Antibody Fv variants against the cation-independent mannose-6-phosphate receptor

The target is a fragment of the bovine cation-independent mannose-6-phosphate receptor (UniProt P08169), which delivers enzymes to lysosomes. The site consists mostly of loops, with a few strand residues alongside.

Target sequence: LLCGVSDGKQRFDLSALARHSELEQNWEAVDGSQREAEKKHFFINICHRVLQTGQARGCPEDAAVCAVDKNGSKNLGRFISSPTREKGNIQLSYSDGDECGGGQKIITNITLMCKPGDLESAPVLTTSRADGCFYEFEWRTAAACVL

Starting Fv: VH: QVQLVQSGAEVKKPGASVKVSCKAFGYTFTDYWLHWVRQAPGQGLEWVGWINPNSGGTKYAQKFKGRVTMTRDTSISTAYMELSRLRSDDTAVYYCARDEGYSYGFFDYWGQGTMVTVSS VL: DIQMTQSPSSVSASVGDRVTIACRASQSISSYLNWYQQRPGKAPQLLIYAASSLQSGVPSRFSGSGSGTDFTLTINSLQPEDFATYYCQQSYRYPYTFGGGTKLEIK

A model of the two together, with the target as the first chain:
């Protein structure tokens, strides 16, 4: 598996966003549409499983995205495919998450968009499908810019 | 008042199994995770694992995998820990303890403990 | 597994004394460190969570400090009911682990 993509002329590398050490922190997003006690926290890594520490300590071992709430944690997808170019952006598709009904497994897509000079951004939840089987995040970051 | 009440002391022979119960009072049983922690005589505390009473999900310390089973009956607000293939070094007081869940992982209420003695 | 080392293993002190108990983790645990008191024949009781937060109903003479690997529990002006064994516990990652305990005895 690669943590980058090349389309023949341009090269992209997301490795700067990967978190490997327990001294680092997972990326985090919150579904702010819910009351505080019912809020779902998303722990996200790039090209790597989430770090199983702190509030993410109970996340499944191979989750690249993990949702945590008062009822526990869920695997929202694994890093088993390399990033791709999609409509001028970079997409990571994390698949083979937990079962979510009808024999389906959860998939999470992260769309990374070049924003030159911005290294202080964070992923933002943009889609949480009602059946619980699909999640989408957008992330504007200098790390998604061409090399 | 939050209270966790455990079953009484047990004396077992090596190779047997024991099942300890922990009944919860004074709070919504399914809202909090329950942990099991043991203490050998004169020694410190050792974490065994947890159960989420809402889902039935469990996690066990590696040392106990294959020998411990945690279950619950939500209709009577009771959690159970069963430990099989008992050895003399399983002699300990077994506590159930309530966890707030996913924040700082602390045990705010404890059962009174259940002494399990394993001897030939 | 994260090993938790407590020191001293025991201490003798008098009513009114100030006592400090140390707990060291084998790796950084941020502030995921909790303290318990255990009186003889009783279950442990929570004193401090998240390194420094005082549990409801615990007297203000107890305080906790530290972050990373080194943590302390301080008891100001010891009272007769404080003579007990004290344990630290990390909750940074599974399995949860406890220190070996510090027995506080009356001099």
């Amino acid at each position: 598996l690669l943590c980058g993509v090349s389309d023949g002329k341009q090269r992209f590398d997301l490795s700067a966003l990967a978190r490997h050490s327990e001294l680092e922190q997972n990326w985090e997003a919150v579904d702010g549409s819910q009351r505080e006690a019912e809020k779902k926290h998303f722990f996200i890594n790039i090209c790597h499983r989430v770090l199983q520490t702190g509030q993410a300590r109970g996340c499944p071992e191979d989750a690249a995205v993990c949702a945590v709430d008062k009822n526990g944690s869920k695997n929202l997808g694994r890093f088993i495919s390399s990033p791709t170019r999609e409509k001028g952006n970079i997409q990571l598709s994390y698949s083979d998450g937990d079962e979510c009904g009808g024999g389906q497994k959860i998939i999470t897509n992260i769309t990374l968009m070049c924003k030159p000079g911005d290294l202080e951004s964070a992923p933002v939840l943009t889609t949480s499908r009602a059946d619980g089987c699909f999640y989408e995040f957008e992330w504007r970051t200098a790390a998604a810019c061409v090399l | 008042q939050v209270q966790l009440v455990q079953s009484g002391a047990e004396v077992k022979k090596p190779g047997a199994s024991v099942k300890v119960s922990c009944k919860a009072f004074g709070y919504t049983f399914t809202d909090y995770w329950l942990h099991w922690v043991r203490q050998a005589p004169g020694q410190g505390l050792e974490w065994v694992g947890w159960i989420n009473p809402n889902s039935g999900g469990t996690k066990y310390a590696q040392k106990f995998k294959g020998r411990v089973t945690m279950t619950r009956d939500t209709s009577i607000s009771t959690a159970y820990m069963e430990l099989s293939r008992l050895r003399s070094d399983d002699t300990a007081v077994y506590y159930c303890a309530r966890d707030e869940g996913y924040s700082y992982g602390f045990f705010d209420y404890w059962g009174q403990g259940t002494m399990v003695t394993v001897s030939s | 597994d994260i090993q938790m080392t407590q020191s001293p293993s025991s201490v003798s002190a008098s009513v009114g004394d100030r006592v400090t108990i140390a707990c060291r983790a084998s790796q950084s645990i941020s502030s995921y460190l909790n303290w318990y008191q255990q009186r003889p024949g009783k279950a442990p009781q929570l004193l401090i969570y998240a390194a420094s937060s005082l549990q409801s109903g615990v007297p203000s003479r107890f305080s906790g400090s530290g972050s990373g690997t080194d943590f302390t529990l301080t008891i100001n002006s010891l009272q007769p009911e404080d003579f007990a064994t004290y344990y630290c516990q990390q909750s940074y990652r599974y399995p949860y682990t406890f220190g070996g305990g510090t027995k506080l005895e009356i001099k």

Numbering runs sequentially along each chain. Binder residues are marked heavy or light, and all others belong to the target. Initially, light CDR3 meets E22, T53, G54 and R57, while the heavy CDRs cover V68 to G72 and also reach R57. All structures and outcomes are computed, and none is confirmed by experiment. Each variant is built on and compared with the template, the best design so far.

1. Light Y92H. Predicted verdict: an equivalent binder. Histidine loses the tyrosine's hydrogen bond to the E22 backbone but makes one to the G54 backbone. Packing on T53 and the backbone-to-backbone bond with G54 persist, and light R93 gains contact with T53. The trade appears even, and the template is unchanged.

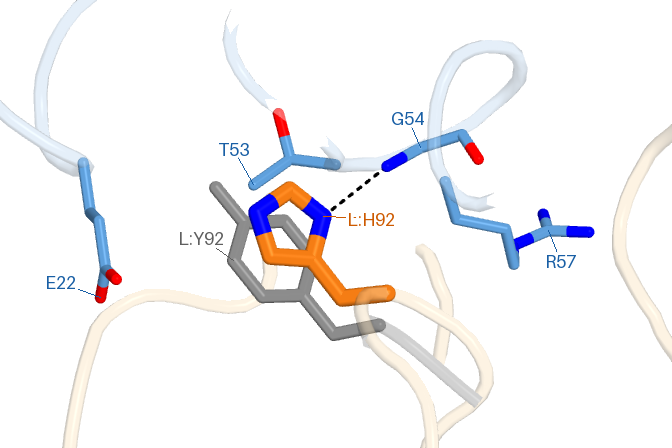
Light Y92H near target E22, T53, G54 and R57, with the old side chain gray, the new one orange and target residues blue. Throughout, dashed lines are the polar contacts of just the one model drawn; some don't hold up in repeat predictions, and the text doesn't count them.

2. The predicted effect of heavy W33Y, heavy K59N and light Y94I on binding is strongly detrimental. In the template, heavy W33 rests on G72, light Y94 lies against R57, and heavy K59 has no steady target contact. The variant cannot be placed reliably, so contacts cannot show which swap is responsible. None is kept.

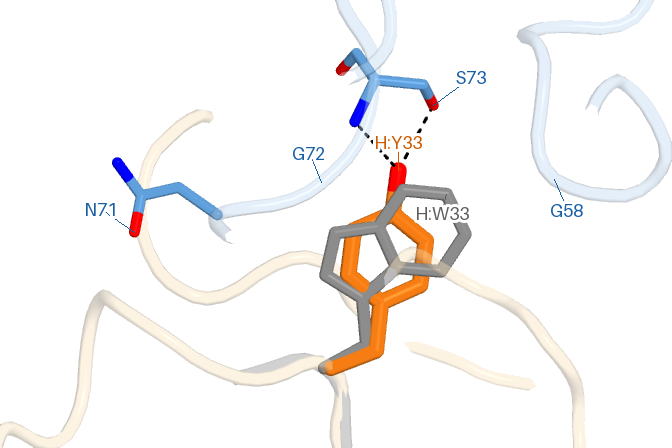
Heavy W33Y with target G58, N71, G72 and S73, the old binder overlaid on the new pose.

3. Heavy K59N with light Y94I is assessed as highly detrimental in the model. Again no dependable pose emerges, although heavy W33 is intact. These two swaps are therefore enough to disrupt the prediction, and the template stands.

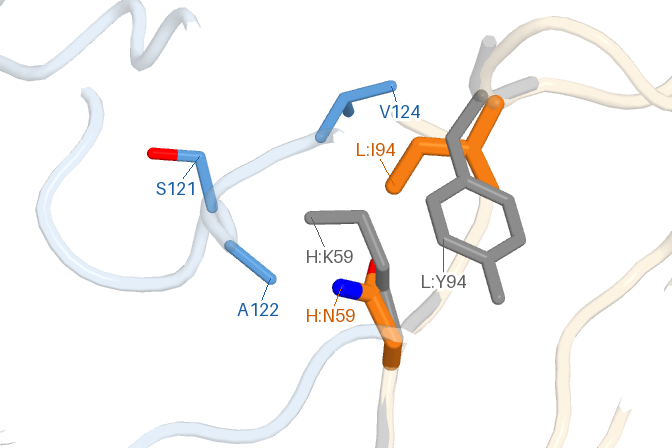
Light Y94I and heavy K59N with target S121, A122 and V124, the old binder overlaid on the new pose.

4. The model suggests that heavy W33Y with light Y94I leaves affinity slightly higher than before. The smaller ring of heavy Y33 still covers G72, light I94 only grazes R57, and light Y32 gains a hydrogen bond to the Q55 backbone. Both swaps enter the template. Variant 2 differs only by heavy K59N, which implicates that swap in its failure.

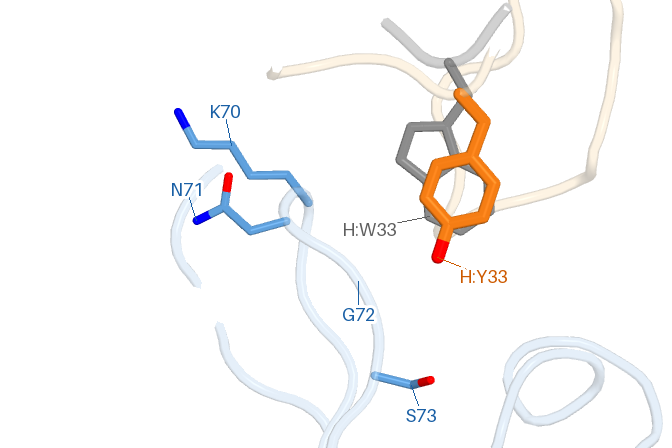
Heavy W33Y beside target K70, N71, G72 and S73.

5. After heavy G57Y, heavy K59N and light S91D, the modelled interface is plausibly much less stable. The pose is uncertain, and the swaps are dropped. Of the original residues, only light S91 has a steady contact, a backbone hydrogen bond to R57. Aspartate might seem a natural partner for arginine, but that bond needs no charged side chain.

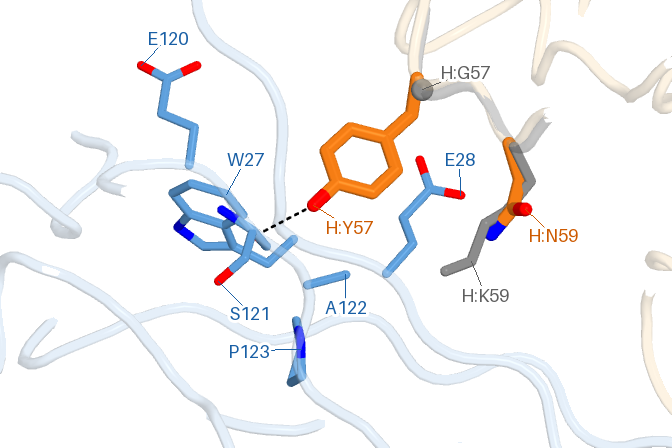
Heavy G57Y and K59N with target W27, E28 and E120 to P123, the old binder overlaid on the new pose.

6. With heavy D31G, K59N and Y104E, predicted affinity comes out far behind the template, which stays. Beforehand, heavy D31 only brushes K70 and N71, as heavy Y104 does R57. Afterwards there is no trustworthy pose, and any cost of these two swaps cannot be separated from that of heavy K59N.

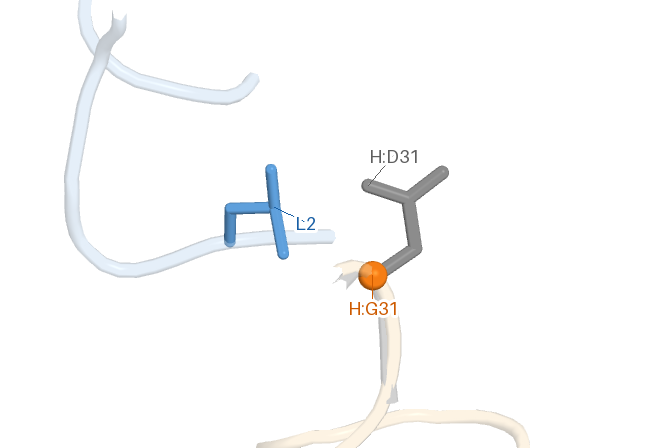
Heavy D31G with target L2, the old binder overlaid on the new pose.

7. Heavy G57R with light S91D. Predicted verdict: a severely impaired binder. The Fv finds no settled position even with heavy K59 retained. A carboxylate may fit poorly at light 91, or heavy CDR2 may need the small, flexible glycine. Neither swap is isolated or kept.

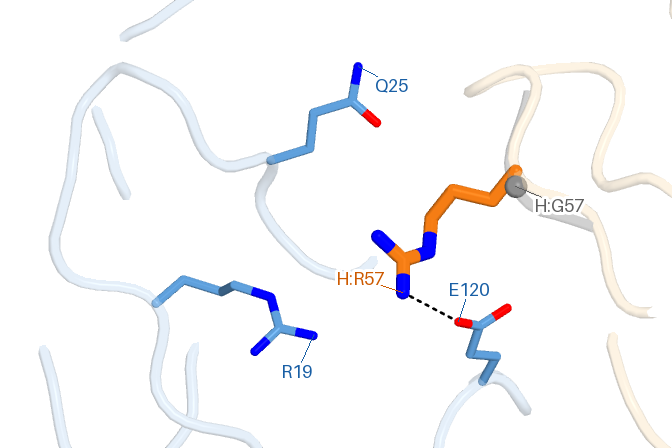
Heavy G57R with target R19, Q25 and E120, the old binder overlaid on the new pose.

8. The computed effect of heavy K59N with light S30Y on binding is very unfavorable. Neither original residue holds a steady target contact, and the new pose is unreliable, so contacts offer no explanation. Earlier variants make heavy K59N the likelier cause. The template stands.

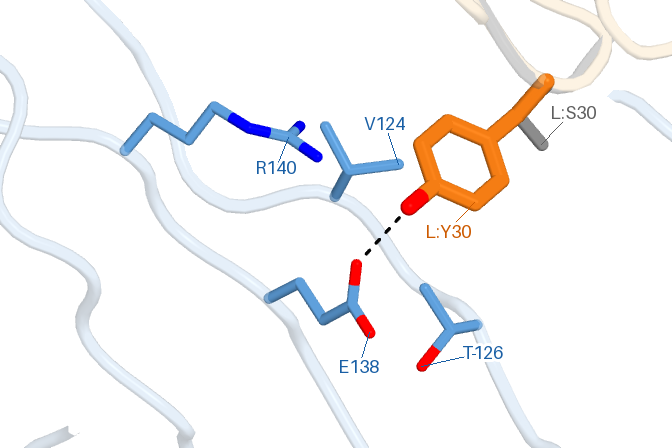
Light S30Y with target V124, T126, E138 and R140, the old binder overlaid on the new pose.

9. Heavy G57Y, heavy K59R and light S91D receive a strongly detrimental prediction. Relative to variant 5, restoring a positive charge at heavy 59 does not recover a credible pose, and the swaps are discarded. Every variant with light S91D also replaces heavy G57, so either change could be at fault.

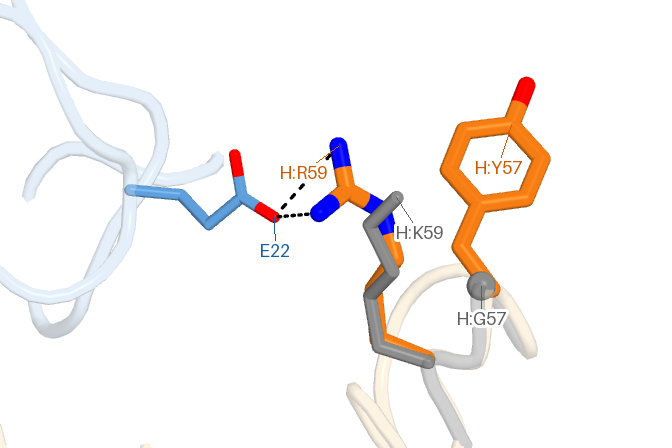
Heavy K59R and G57Y with target E22, the old binder overlaid on the new pose.

10. The model suggests that heavy K59N, D99E, E100D and G101W leave affinity far higher than before. None of these positions previously has a steady target contact. Now heavy E99, one methylene longer than aspartate, forms a salt bridge with R57, and heavy W101 lays its broad ring against H41, V68, D69 and K70. Heavy N59 and D100 stay off the target.

Nearby, heavy N52 moves its hydrogen bond from the N71 backbone to that of K70, and heavy N54 also bonds to the K70 backbone and packs against N71. Heavy Y33 leaves G72, and heavy Y102 leaves D69. The new salt bridge and ring packing probably drive the gain, though neither is isolated. Contacts do not explain why heavy K59N is tolerated here. All four swaps enter the template.

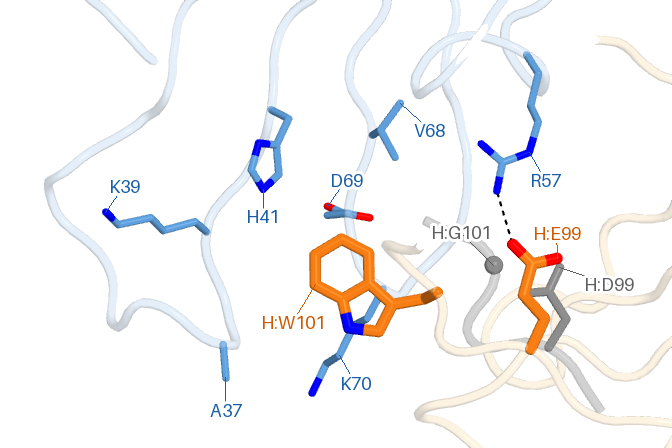
Heavy G101W and D99E among target H41, R57, V68, D69 and K70.

11. After heavy Y102S, the modelled interface is plausibly far less stable. The tyrosine hydrogen-bonds to H41 and packs against H41 and Q55, whereas serine scarcely reaches Q55. Heavy N52 and N54 also lose their bonds to the K70 backbone, and older contacts with N71 and G72 return. The ring thus seems to support the new heavy-chain arrangement, and it stays.

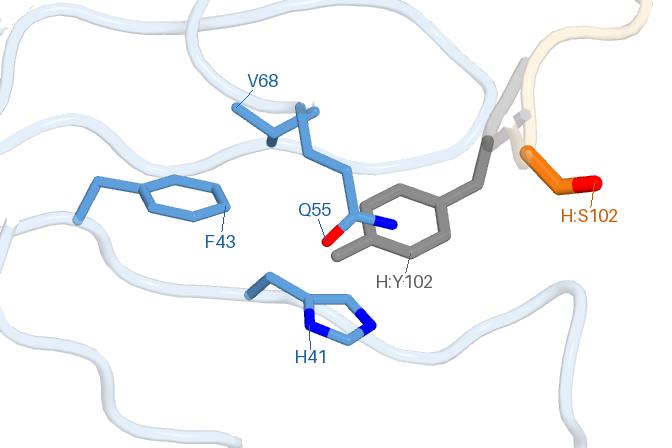
Heavy Y102S near target H41, F43, Q55 and V68.

12. With light Y92W and R93K, predicted affinity comes out slightly ahead of the template. Tryptophan gives up the hydrogen bond to the E22 backbone but keeps the packing on T53 and G54 and the backbone bond with G54. Lysine preserves arginine's packing and its salt bridge with E22. Light Y32 loses its bond to the Q55 backbone. These contacts do not account for the small gain. Both swaps are carried forward.

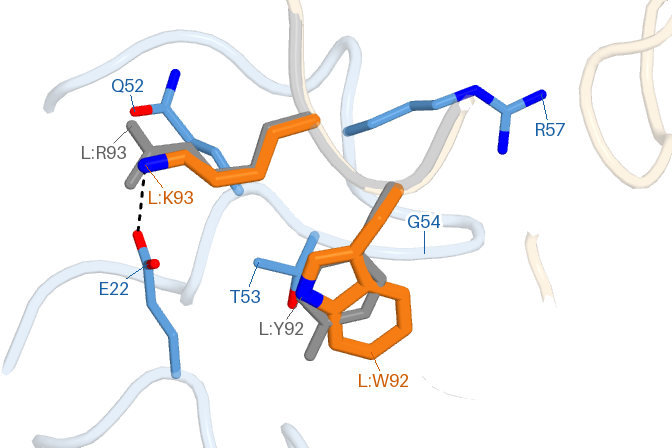
Light Y92W and R93K near target E22, Q52, T53, G54 and R57.

13. Light W92Q. Predicted verdict: a comparable binder. Glutamine trades packing on G54 for a hydrogen bond to its backbone, while the T53 contact and the backbone-to-backbone bond remain. Light Y32 gains contacts with Q55, and heavy Y102 with V68. A ring appears dispensable at light 92, but the template keeps tryptophan.

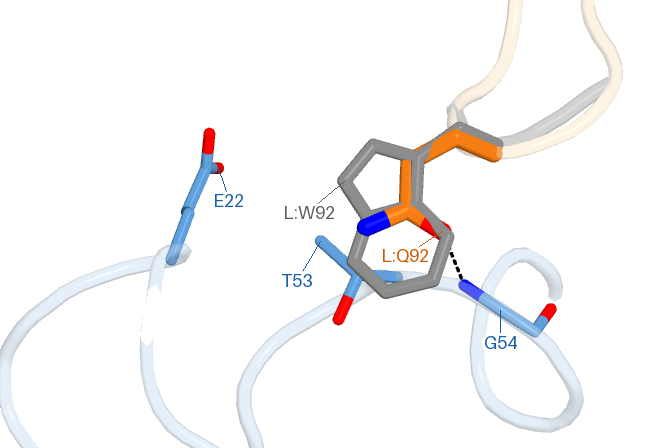
Light W92Q beside target E22, T53 and G54.

14. The expected effect of light S28Y on binding is neutral. In light CDR1, tyrosine packs against L23, which serine hardly touches. However, the salt bridge from heavy D31 to K70 and the hydrogen bond from light Q27 to E22 disappear, perhaps cancelling the benefit. The swap is not kept.

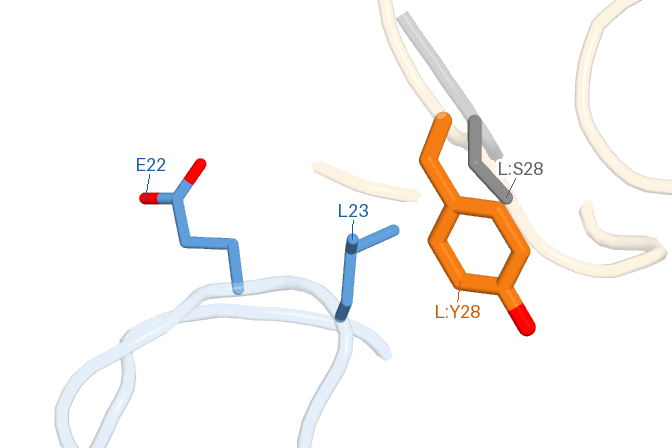
Light S28Y beside target E22 and L23.

15. Light S28Y with light S30R is assessed as inconsequential in the model. The tyrosine lies against E22 and L23, and the arginine hydrogen-bonds to Q25 from a previously unengaged position. Light Q27 again loses its bond to E22. Extra contacts at this edge seem to add little, and the template stands.

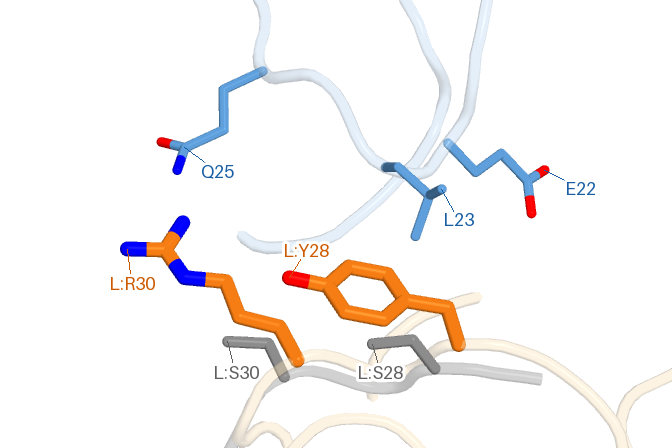
Light S28Y and S30R near target E22, L23 and Q25.

The best design overall is variant 12, predicted to bind far better than the start. It carries heavy W33Y, K59N, D99E, E100D and G101W, with light Y92W, R93K and Y94I.

Final Fv: VH: QVQLVQSGAEVKKPGASVKVSCKAFGYTFTDYYLHWVRQAPGQGLEWVGWINPNSGGTNYAQKFKGRVTMTRDTSISTAYMELSRLRSDDTAVYYCAREDWYSYGFFDYWGQGTMVTVSS VL: DIQMTQSPSSVSASVGDRVTIACRASQSISSYLNWYQQRPGKAPQLLIYAASSLQSGVPSRFSGSGSGTDFTLTINSLQPEDFATYYCQQSWKIPYTFGGGTKLEIK

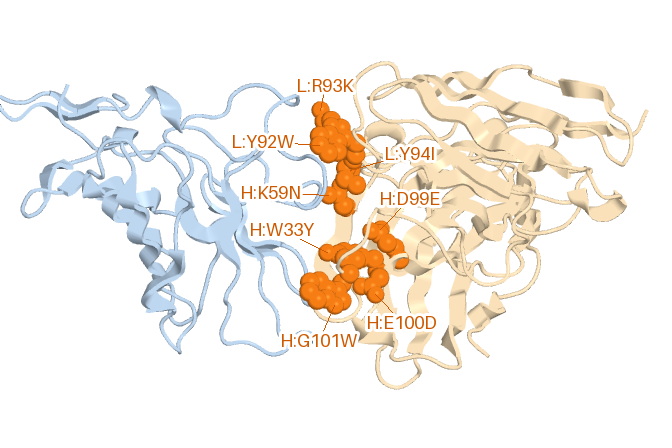
The final complex, with the target pale blue, the binder pale orange and side chains that differ from the start as orange spheres.

The predictions favor a binder that surrounds target R57, using glutamate at heavy 99, tyrosine at light 96 and backbone hydrogen bonds from heavy S103 and light S91. They also favor large aromatics in heavy CDR3: tryptophan at heavy 101 against H41, D69 and K70, and tyrosine at heavy 102 against H41 and Q55. Of these, only heavy Y102 is tested by a single swap. Small polar residues at heavy 52, 54 and 55 bond to the K70–N71 loop, and acidic heavy D31 pairs with K70.

Light 92 accepts tyrosine, histidine, tryptophan or glutamine, all of which keep the T53 packing and the backbone bond with G54. Arginine or lysine at light 93 pairs with E22. Larger residues at light 28 and 30 bring no net predicted gain. The predictions argue against shrinking heavy Y102 to serine, combining light S91D with a bulky residue at heavy 57, and introducing heavy K59N without the accompanying heavy CDR3 swaps.